# A Minibinder on the Strand Edges of a GIY-YIG Nuclease

The starting design was an 83-residue minibinder that laid two strands along exposed strand edges of a GIY-YIG nuclease family protein from Alphaproteobacteria. All structures here were computed, and every verdict on binding is a prediction from a modelled interface, not a measurement.

Target sequence: MTVTLEWQGPVGADRIPNDPLIFENLCQAGVYLRIKSYAGGRIVAYAGQSVSLLARFDQHLSTMLGLASPLRDEIGGEVFTGDAAARLEAYGDLNRVTALAAADVRRVRFLYALCDDYFHTEHMNLAEGLLQRRIVQRIADVENAVLAPGVIPNDVPDRWTNDFSALEDADRDLLYKLLGDDAMTLDMLPDNAV

Starting design: PIEEYNLDKEEAKDVVRKYQRQGKIKIVVYKYKKDNPDKKPYFEAYNKKKGKLDILLEDLAEKLQYDDDDDDDYEYEVEIYKL

Structure prediction before any mutation:
């Protein structure tokens, strides 16, 4: 069986609270990419899932503003780690660190694919893992590769496609670069590093 | 392998953060409740390359932060394997 991820967005910090159509869609379950774009062309992506995308996107933004997430400079270099020691130190220099957080939050945009009649919530661990593996497969200089398959139920769809047709040109081009236009299948993914 | 167990979420994030930038390494994280110690892998991760990056997948430790199933009763184990 083939399942299609129908990608939507972008949404960012400036759009989540005030668009009722986005609000209604984001109360649903799905998978997403949190994208930060930096000067010089660096892209930092996070692939995730949630039973409520709205709650999760809010969590990402609030975690960054709360200094519990890595923060990066204008070219994407990590300058704040987000651990407890870093937070304690940050309290002595709040103006600098909150400016870093605000700048990094403004870089965030979310692209997402909702669960529907064919993409079920029980598929989300698999779908998230396929996204991570496909991105690792397609980009040459991935520092880390994550397998995040949690519990995968029996009889899961083995063929997954991506539909970018609802995206604006820039985000369509980005997701094509990250994910390609051919199907994602479990047997395509290298799952070991040597 | 290096093993760290009986960790809370923040300790597990710290361990993952310590090792996630090292080359040729495998990280396995388990998540379980004290009352039900049937451990299952929560995620596995590999560091495939060191070096310059045009595109990054974000910090592995963040996977522990963004989880729908979070409870103070969870404990974590982190295993580090050299490849």
């Amino acid at each position: 069986m083939t399942v299609t991820l129908e990608w939507q967005g972008p949404v960012g910090a400036d759009r989540i609270p005030n668009d009722p159509l986005i609000f209604e869609n984001l109360c649903q379950a799905g998978v997403y990419l949190r994208i930060k774009s930096y000067a010089g062309g660096r892209i930092v992506a996070y692939a995730g899932q949630s039973v409520s995308l709205l709650a999760r996107f809010d969590q990402h933004l609030s975690t960054m503003l709360g200094l519990a997430s890595p923060l990066r400079d204008e070219i994407g270099g990590e300058v704040f780690t987000g651990d407890a020691a870093a937070r304690l130190e940050a309290y002595g220099d709040l103006n600098r660190v909150t400016a870093l957080a605000a700048a990094d939050v403004r870089r965030v945009r979310f692209l997402y694919a909702l669960c529907d009649d064919y993409f079920h919530t029980e598929h989300m661990n698999l779908a998230e893992g396929l996204l991570q593996r496909r991105i690792v497969q397609r980009i040459a200089d991935v520092e880390n590769a994550v397998l995040a398959p949690g519990v995968i139920p029996n009889d899961v769809p083995d063929r997954w496609t991506n539909d970018f047709s609802a995206l604006e040109d820039a985000d369509r081009d980005l997701l094509y670069k990250l994910l390609g236009d051919d199907a994602m299948t479990l047997d395509m993914l290298p799952d070991n590093a040597v | 392998p290096i093993e760290e167990y009986n960790l809370d979420k923040e300790e597990a994030k710290d361990v993952v953060r310590k090792y996630q930038r090292q080359g040729k390494i495998k990280i396995v994280v388990y998540k379980y409740k004290k009352d039900n110690p049937d451990k299952k892998p929560y995620f596995e991760a590999y560091n495939k390359k060191k070096g310059k990056l045009d595109i990054l997948l974000e910090d592995l430790a963040e996977k522990l932060q963004y989880d729908d199933d979070d409870d103070d009763d969870y404990e974590y184990e982190v295993e580090i394997y050299k490849l």

The binder's third strand paired with target Ala145 and Leu147, and its fourth with target Ile43 and Ala45. An acidic loop led into the second helix, which lay across target Tyr46 and reached toward target Arg56 and His60. The first helix touched target Thr81. Each round altered the best design so far and was judged against it.

## The second helix and the loop between the strands

Round 1 combined Asn47→Asp, Leu60→Lys and Lys63→Pro, and was classed as strongly affinity-reducing in the prediction. Binder Leu60 had rested on target Asn144, which binder Asn47 only grazed. Binder Lys63 had packed on target Tyr46 and Val146 and formed a salt bridge with Glu128. The variant could not be placed reliably, so its contacts were unknown. Proline both removes the charge and disrupts a helix, making it a plausible but unproven culprit.

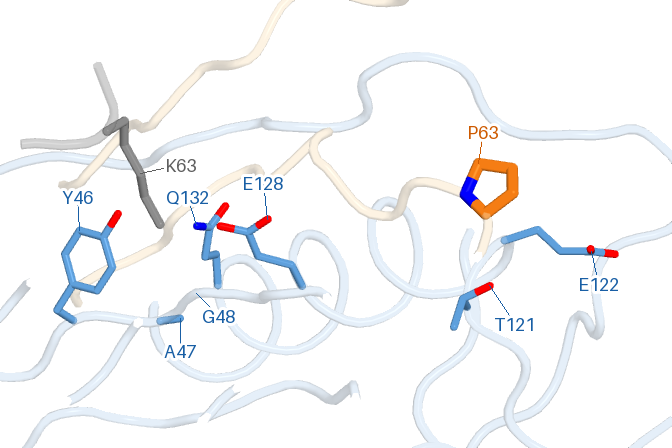
Lys63→Pro, with the variant laid onto the earlier pose, shows the old side chain in gray, the new in orange, and target residues including Tyr46 and Glu128 in blue. Throughout, dashed lines are the polar contacts of just the one model drawn; the text goes by what most predictions agree on, which may be fewer bonds.

In round 2, predicted binding after Leu53→Gly and Asp54→Glu was better than that of the starting design, and both changes were kept. Binder Leu53 had packed on target Glu143 and hydrogen-bonded through its backbone to Arg42; glycine merely brushed that region. Binder Glu54 gave up a backbone bond with target Ile43 and lay against the like-charged Asp141. These contacts did not explain the gain. The binder may have settled differently, since its Arg17 gained hydrogen bonds to the backbone of target Ala68 and Gly82.

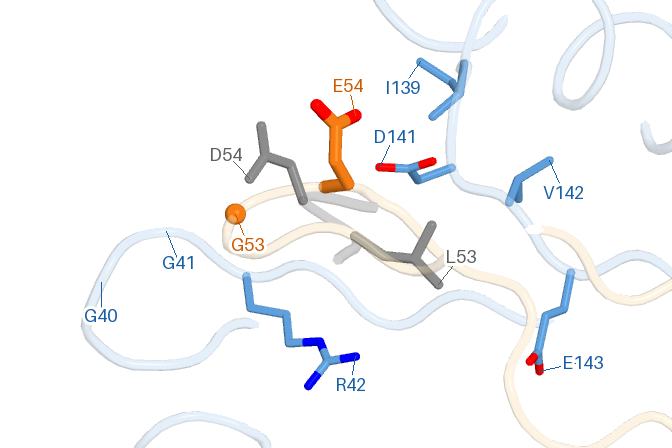
Leu53→Gly and Asp54→Glu are shown near target Arg42, Asp141 and Glu143.

The point to note about round 3, Ala45→Gln with Glu62→His, was that it weakened the modelled interaction. Binder Gln45 reached target Val146, and binder His62 kept the glutamate's packing on target Tyr46 while adding Pro70. However, the salt bridge from position 62 to target Arg34 became an ordinary hydrogen bond. A mostly neutral histidine probably complemented that arginine less well.

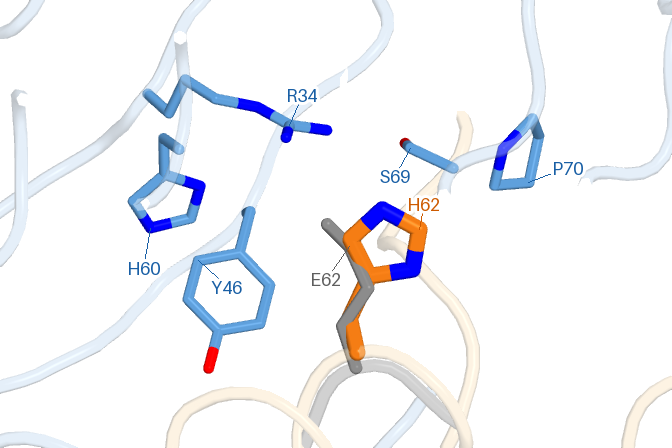
Glu62→His is shown with target Arg34, Tyr46 and Pro70.

## The paired strands and their flanks

Round 4 introduced Pro41→Phe, Leu57→Met and Gln65→Ile, a set predicted to be affinity-enhancing, and all were carried forward. Binder Phe41 packed on target Pro149, which the proline had not reached. Binder Met57 exchanged leucine's contacts with target Val142 and Glu143 for packing on Gln132, Ala145 and Val146 and a backbone bond to Asn144. Binder Ile65 made a backbone bond to target Gln59, which the glutamine had only skimmed. An aromatic face suits a proline ring and flexible methionine suits an uneven groove, so either could have helped.

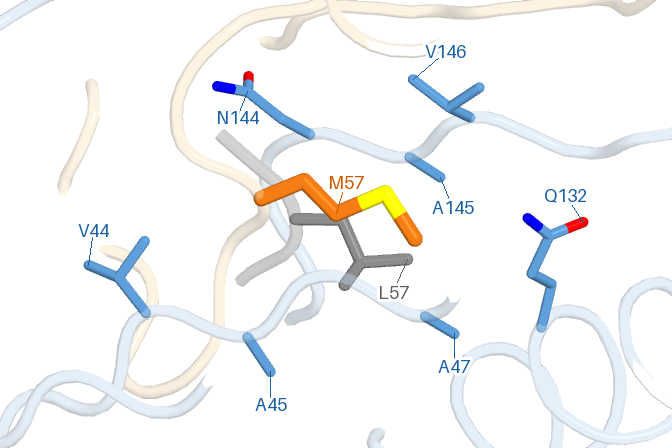
Leu57→Met is shown among target Gln132, Asn144, Ala145 and Val146.

After Phe41→Leu, Tyr42→Arg and Glu58→Asp in round 5, computed binding was worse than that of the best design so far. Binder Leu41 still packed on target Pro149, and position 42 stayed marginal. Binder Glu58 had bridged to target Lys36 and packed on Val44 and Pro70; the shorter aspartate turned to target Arg34, Ala45 and Tyr46 instead. Reduced reach at 58, or the loss of the ring at 41, may have been the cost.

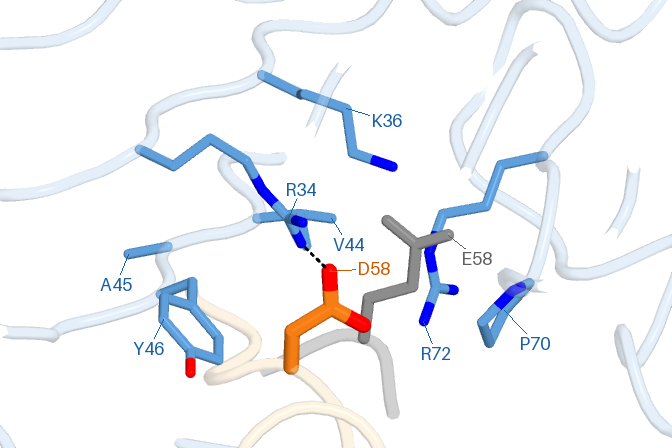
Glu58→Asp is shown with target Arg34, Lys36, Val44 and Tyr46.

Round 6 made Arg21→His, Tyr46→Leu and Tyr66→Glu, which together greatly weakened the predicted interaction. Binder His21 met target Glu78, whereas the arginine had lain on Thr81. Binder Leu46 lost the tyrosine's packing and backbone pairing with target Ala145. Binder Tyr66 had spanned target Tyr46, Arg56, Gln59 and His60. Glutamate there gained a salt bridge to target Arg56, but left Gln59 and His60 and approached the like-charged Glu128. The new ion pair apparently could not offset the lost aromatic contacts.

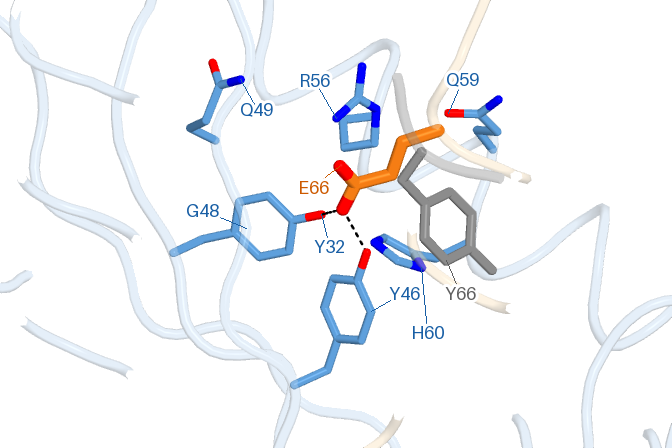
Tyr66→Glu is shown with target Tyr46, Arg56, Gln59 and His60.

Round 7, with Tyr42→Trp, Tyr46→Leu and Glu58→Thr, fell in the affinity-reducing class by prediction. Binder Trp42 found new packing on target Pro190 and Asn192, but binder Leu46 again let go of target Ala145. Binder Thr58 paired with target Ala45 and packed on Tyr46, yet had no charge to offer Lys36. The repeated loss of pairing suggested that the binder's tyrosine helped seat its third strand.

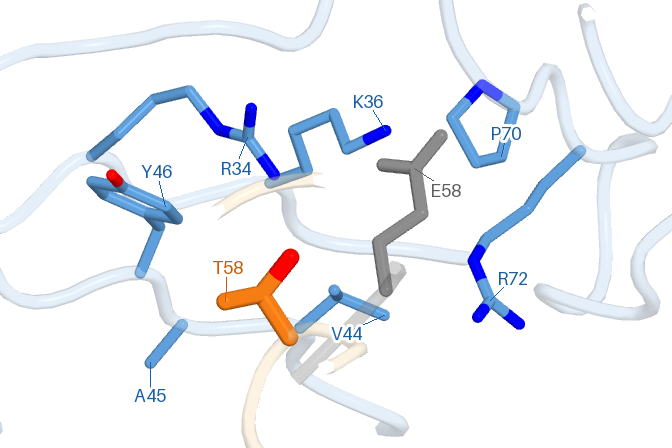
Glu58→Thr is shown with target Lys36, Val44, Ala45 and Tyr46.

## The fourth strand, acidic loop and helix end

In round 8, binding after Arg21→Leu, Leu56→Met and Asp68→Gln was predicted to be far worse than that of the best design so far. Binder Leu21 lost the arginine's hold on target Thr81. Binder Met56 preserved the strand pairing but shifted its packing from target Arg42 to Arg72. Binder Gln68 hydrogen-bonded to target Gln59, abandoning the aspartate's salt bridge with Arg56 and bond to the Val51 backbone. The interface had probably lost useful anchors at its margins.

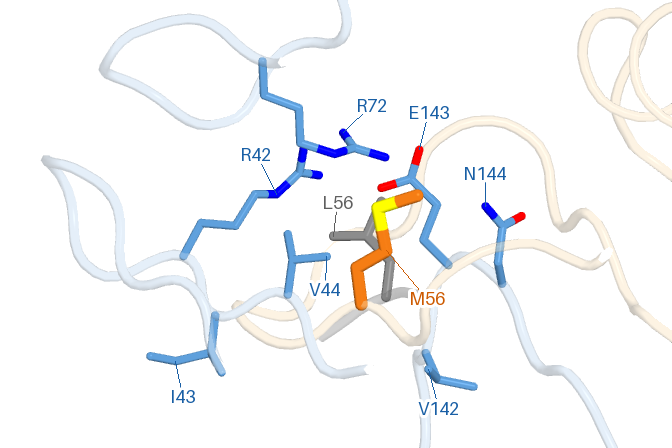
Leu56→Met is shown with target Arg42, Val44, Arg72 and Glu143.

What mattered about Asp59→Asn and Ile65→Leu in round 9 was that they sharply weakened the computed interaction. Binder Asp59 had packed on target Pro70, while asparagine only brushed Asn144. Binder Leu65 lost isoleucine's backbone bond to target Gln59. The binder's Lys48 and Ile55 also lost backbone pairing with target Glu143. Such conservative changes may have acted by shifting the pose, since the local contacts hardly explained so large a drop.

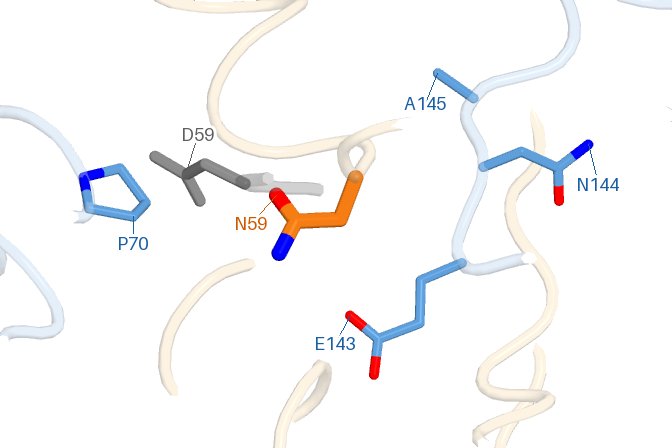
Asp59→Asn is shown near target Pro70 and Asn144.

Round 10 paired Ala45→Asn with Asp59→Phe, and its predicted classification was affinity-reducing. Binder Asn45 traded alanine's packing on target Val146 for a hydrogen bond to Asn144. Binder Phe59 also moved to target Asn144, leaving Pro70. Aspartate just ahead of a helix often stabilizes its first turn, so its role here may have been partly structural.

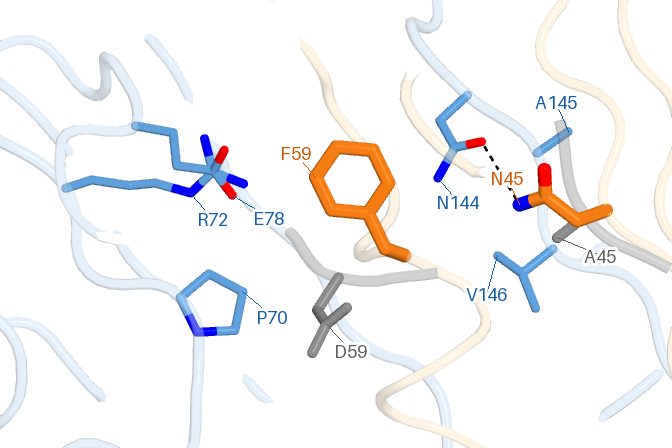
Ala45→Asn and Asp59→Phe are shown with target Pro70, Asn144 and Val146.

With Lys52→Tyr and Tyr66→Glu in round 11, modelled binding was much worse than that of the best design so far. Binder position 52 scarcely met the target in either form. Binder Glu66 again bridged to target Arg56, lost Gln59 and His60, and sat near Glu128. Because the accompanying change was so peripheral, this strengthened the inference that the site favored a broad aromatic ring over an acid.

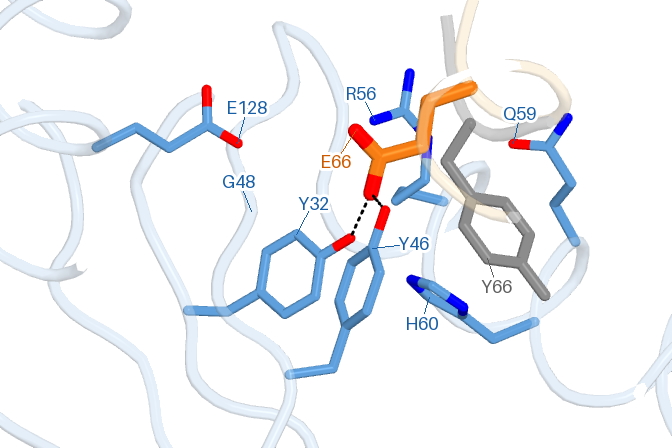
Tyr66→Glu is shown with target Tyr46, Arg56, His60 and Glu128.

Round 12 brought Lys52→Tyr, Leu56→Phe and Asp59→Glu, whose net effect was to weaken the predicted interaction. Binder Tyr52 now packed on target Arg42. Binder Phe56 kept the strand pairing but, like methionine earlier, left target Arg42 and reached Arg72. Binder Glu59 lost target Pro70 and brought its charge close to Glu78. Repulsion there and extra bulk at 56 were both plausible penalties.

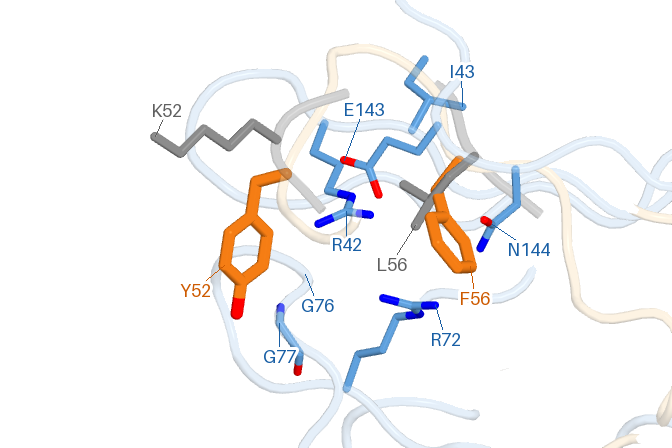
Leu56→Phe and Lys52→Tyr are shown near target Arg42, Arg72 and Glu143.

Round 13 comprised Asn36→Asp, Leu56→Val and Leu60→Ala, classed by prediction as affinity-enhancing, and all were retained. Binder position 36 stayed clear of the target. Binder Val56 kept leucine's strand pairing and its packing on target Arg42, Val44 and Glu143, and added Asn144. Binder Ala60 stayed on target Val146 but withdrew from Asn144, which the binder's Gln20 and Asn47 now engaged. Valine favors strands, and the smaller side chains may have let the surfaces close up around target Asn144.

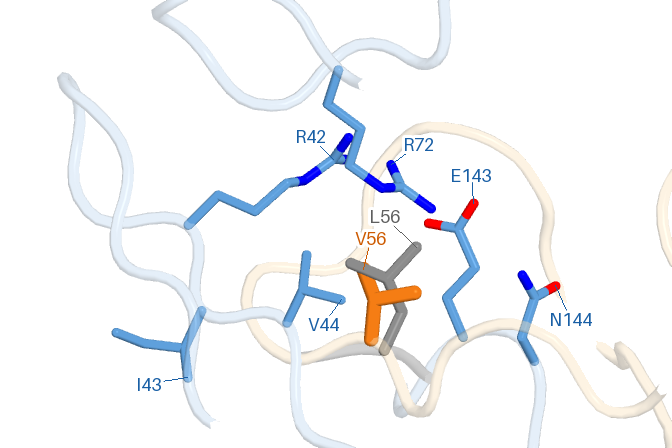
Leu56→Val is shown with target Arg42, Val44, Glu143 and Asn144.

## The outer strands and the rim

In round 14, predicted binding after Val28→Ile, Pro37→Lys and Phe41→Lys was worse than that of the best design so far. Binder positions 28 and 37 made no lasting target contact before or after. Binder Lys41 only skimmed target Pro149, where phenylalanine had packed. This was the likeliest cause, although the remote changes could have affected the fold.

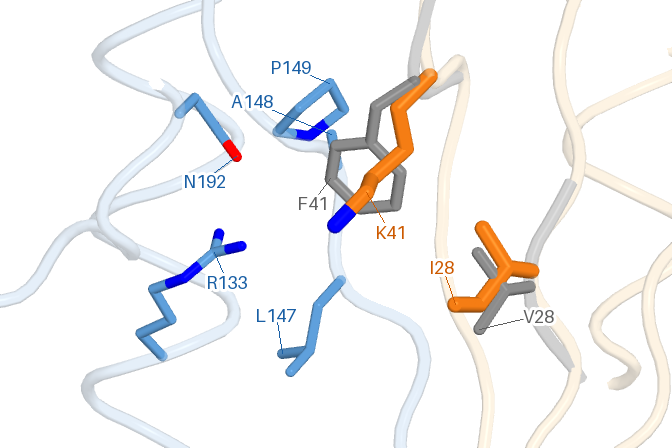
Phe41→Lys and Val28→Ile are shown with target Leu147, Ala148 and Pro149.

The thing to know about Glu4→Lys and Tyr5→Phe in round 15 was that they left the modelled interaction essentially unaltered. Both lay in the binder's first strand, away from the target, and only minor contacts shifted around the end of the second helix. Neither change was kept.

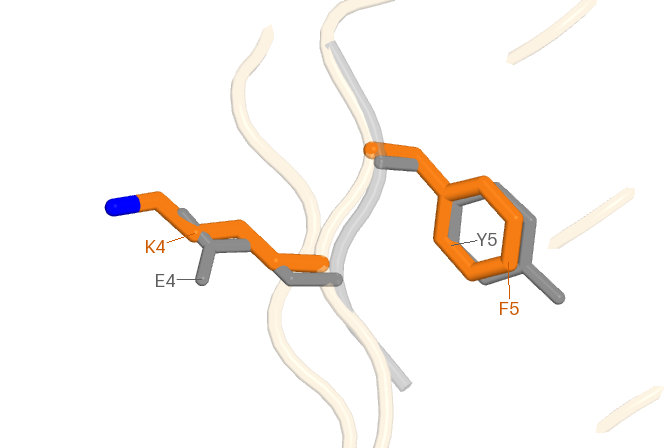
Glu4→Lys and Tyr5→Phe are shown, with no target residue near enough to draw.

Round 16 joined Glu44→Ser with Asp68→Tyr and was predicted to be strongly affinity-reducing. Binder Ser44 kept its backbone pairing with target Leu147 but lost the side-chain packing. Binder Tyr68 spread over target Arg56, Gln59 and His60 and hydrogen-bonded to Thr63, at the price of the aspartate's salt bridge with Arg56. As with glutamine at this position, new neutral contacts seemed a poor substitute for charge.

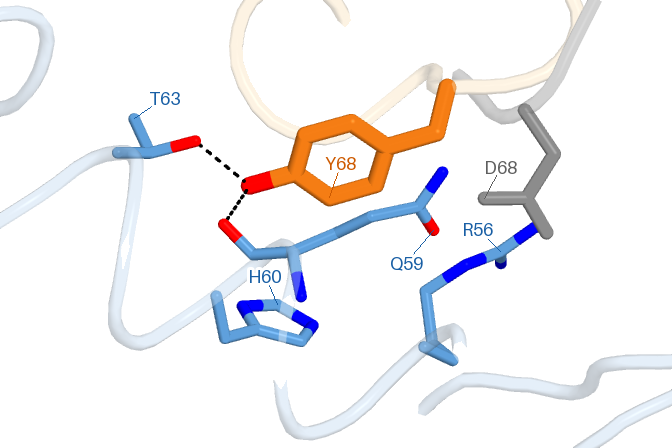
Asp68→Tyr is shown with target Arg56, Gln59, His60 and Thr63, with the old binder laid onto the new pose.

## What the target asked of a binder

The best design overall came from round 13 and carried the changes of rounds 2, 4 and 13. Its interface was modelled with confidence, and its predicted binding was far better than that of the start.

Final design: PIEEYNLDKEEAKDVVRKYQRQGKIKIVVYKYKKDDPDKKFYFEAYNKKKGKGEIVMEDAAEKLIYDDDDDDDYEYEVEIYKL

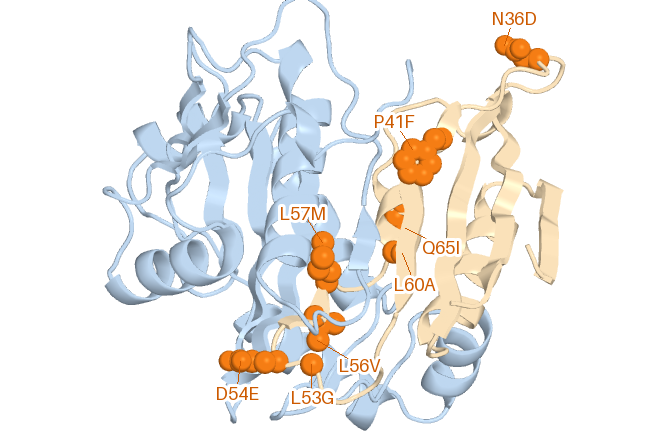
The final complex is shown with the target in pale blue, the binder in pale orange, and side chains that differ from the start as orange spheres.

Because changes came in groups, the preferences at single positions remained inferences. The predictions favored backbone pairing along both target edges, at Ile43–Ala45 and Glu143–Leu147. In the binder, that core went with compact residues at 45, 56 and 60, and with Ile55 and Met57 against the hydrophobic patch around target Ile135 and Val142. They also favored aromatic rings at binder 41, on target Pro149; at 46, on target Ala145; and at 66, between target Tyr46 and His60.

Around the core, the models favored matched charges: binder Glu58 and Glu62 at the target's basic cluster of Arg34, Lys36 and Arg72, binder Asp68 at target Arg56, binder Lys63 at target Glu128, and binder Arg21 at target Glu78. Binder Asp59 was best left beside target Pro70. The predictions argued against added bulk at binder 45 or 56, an acid at 66, proline within the second helix, and giving up a salt bridge for neutral contacts.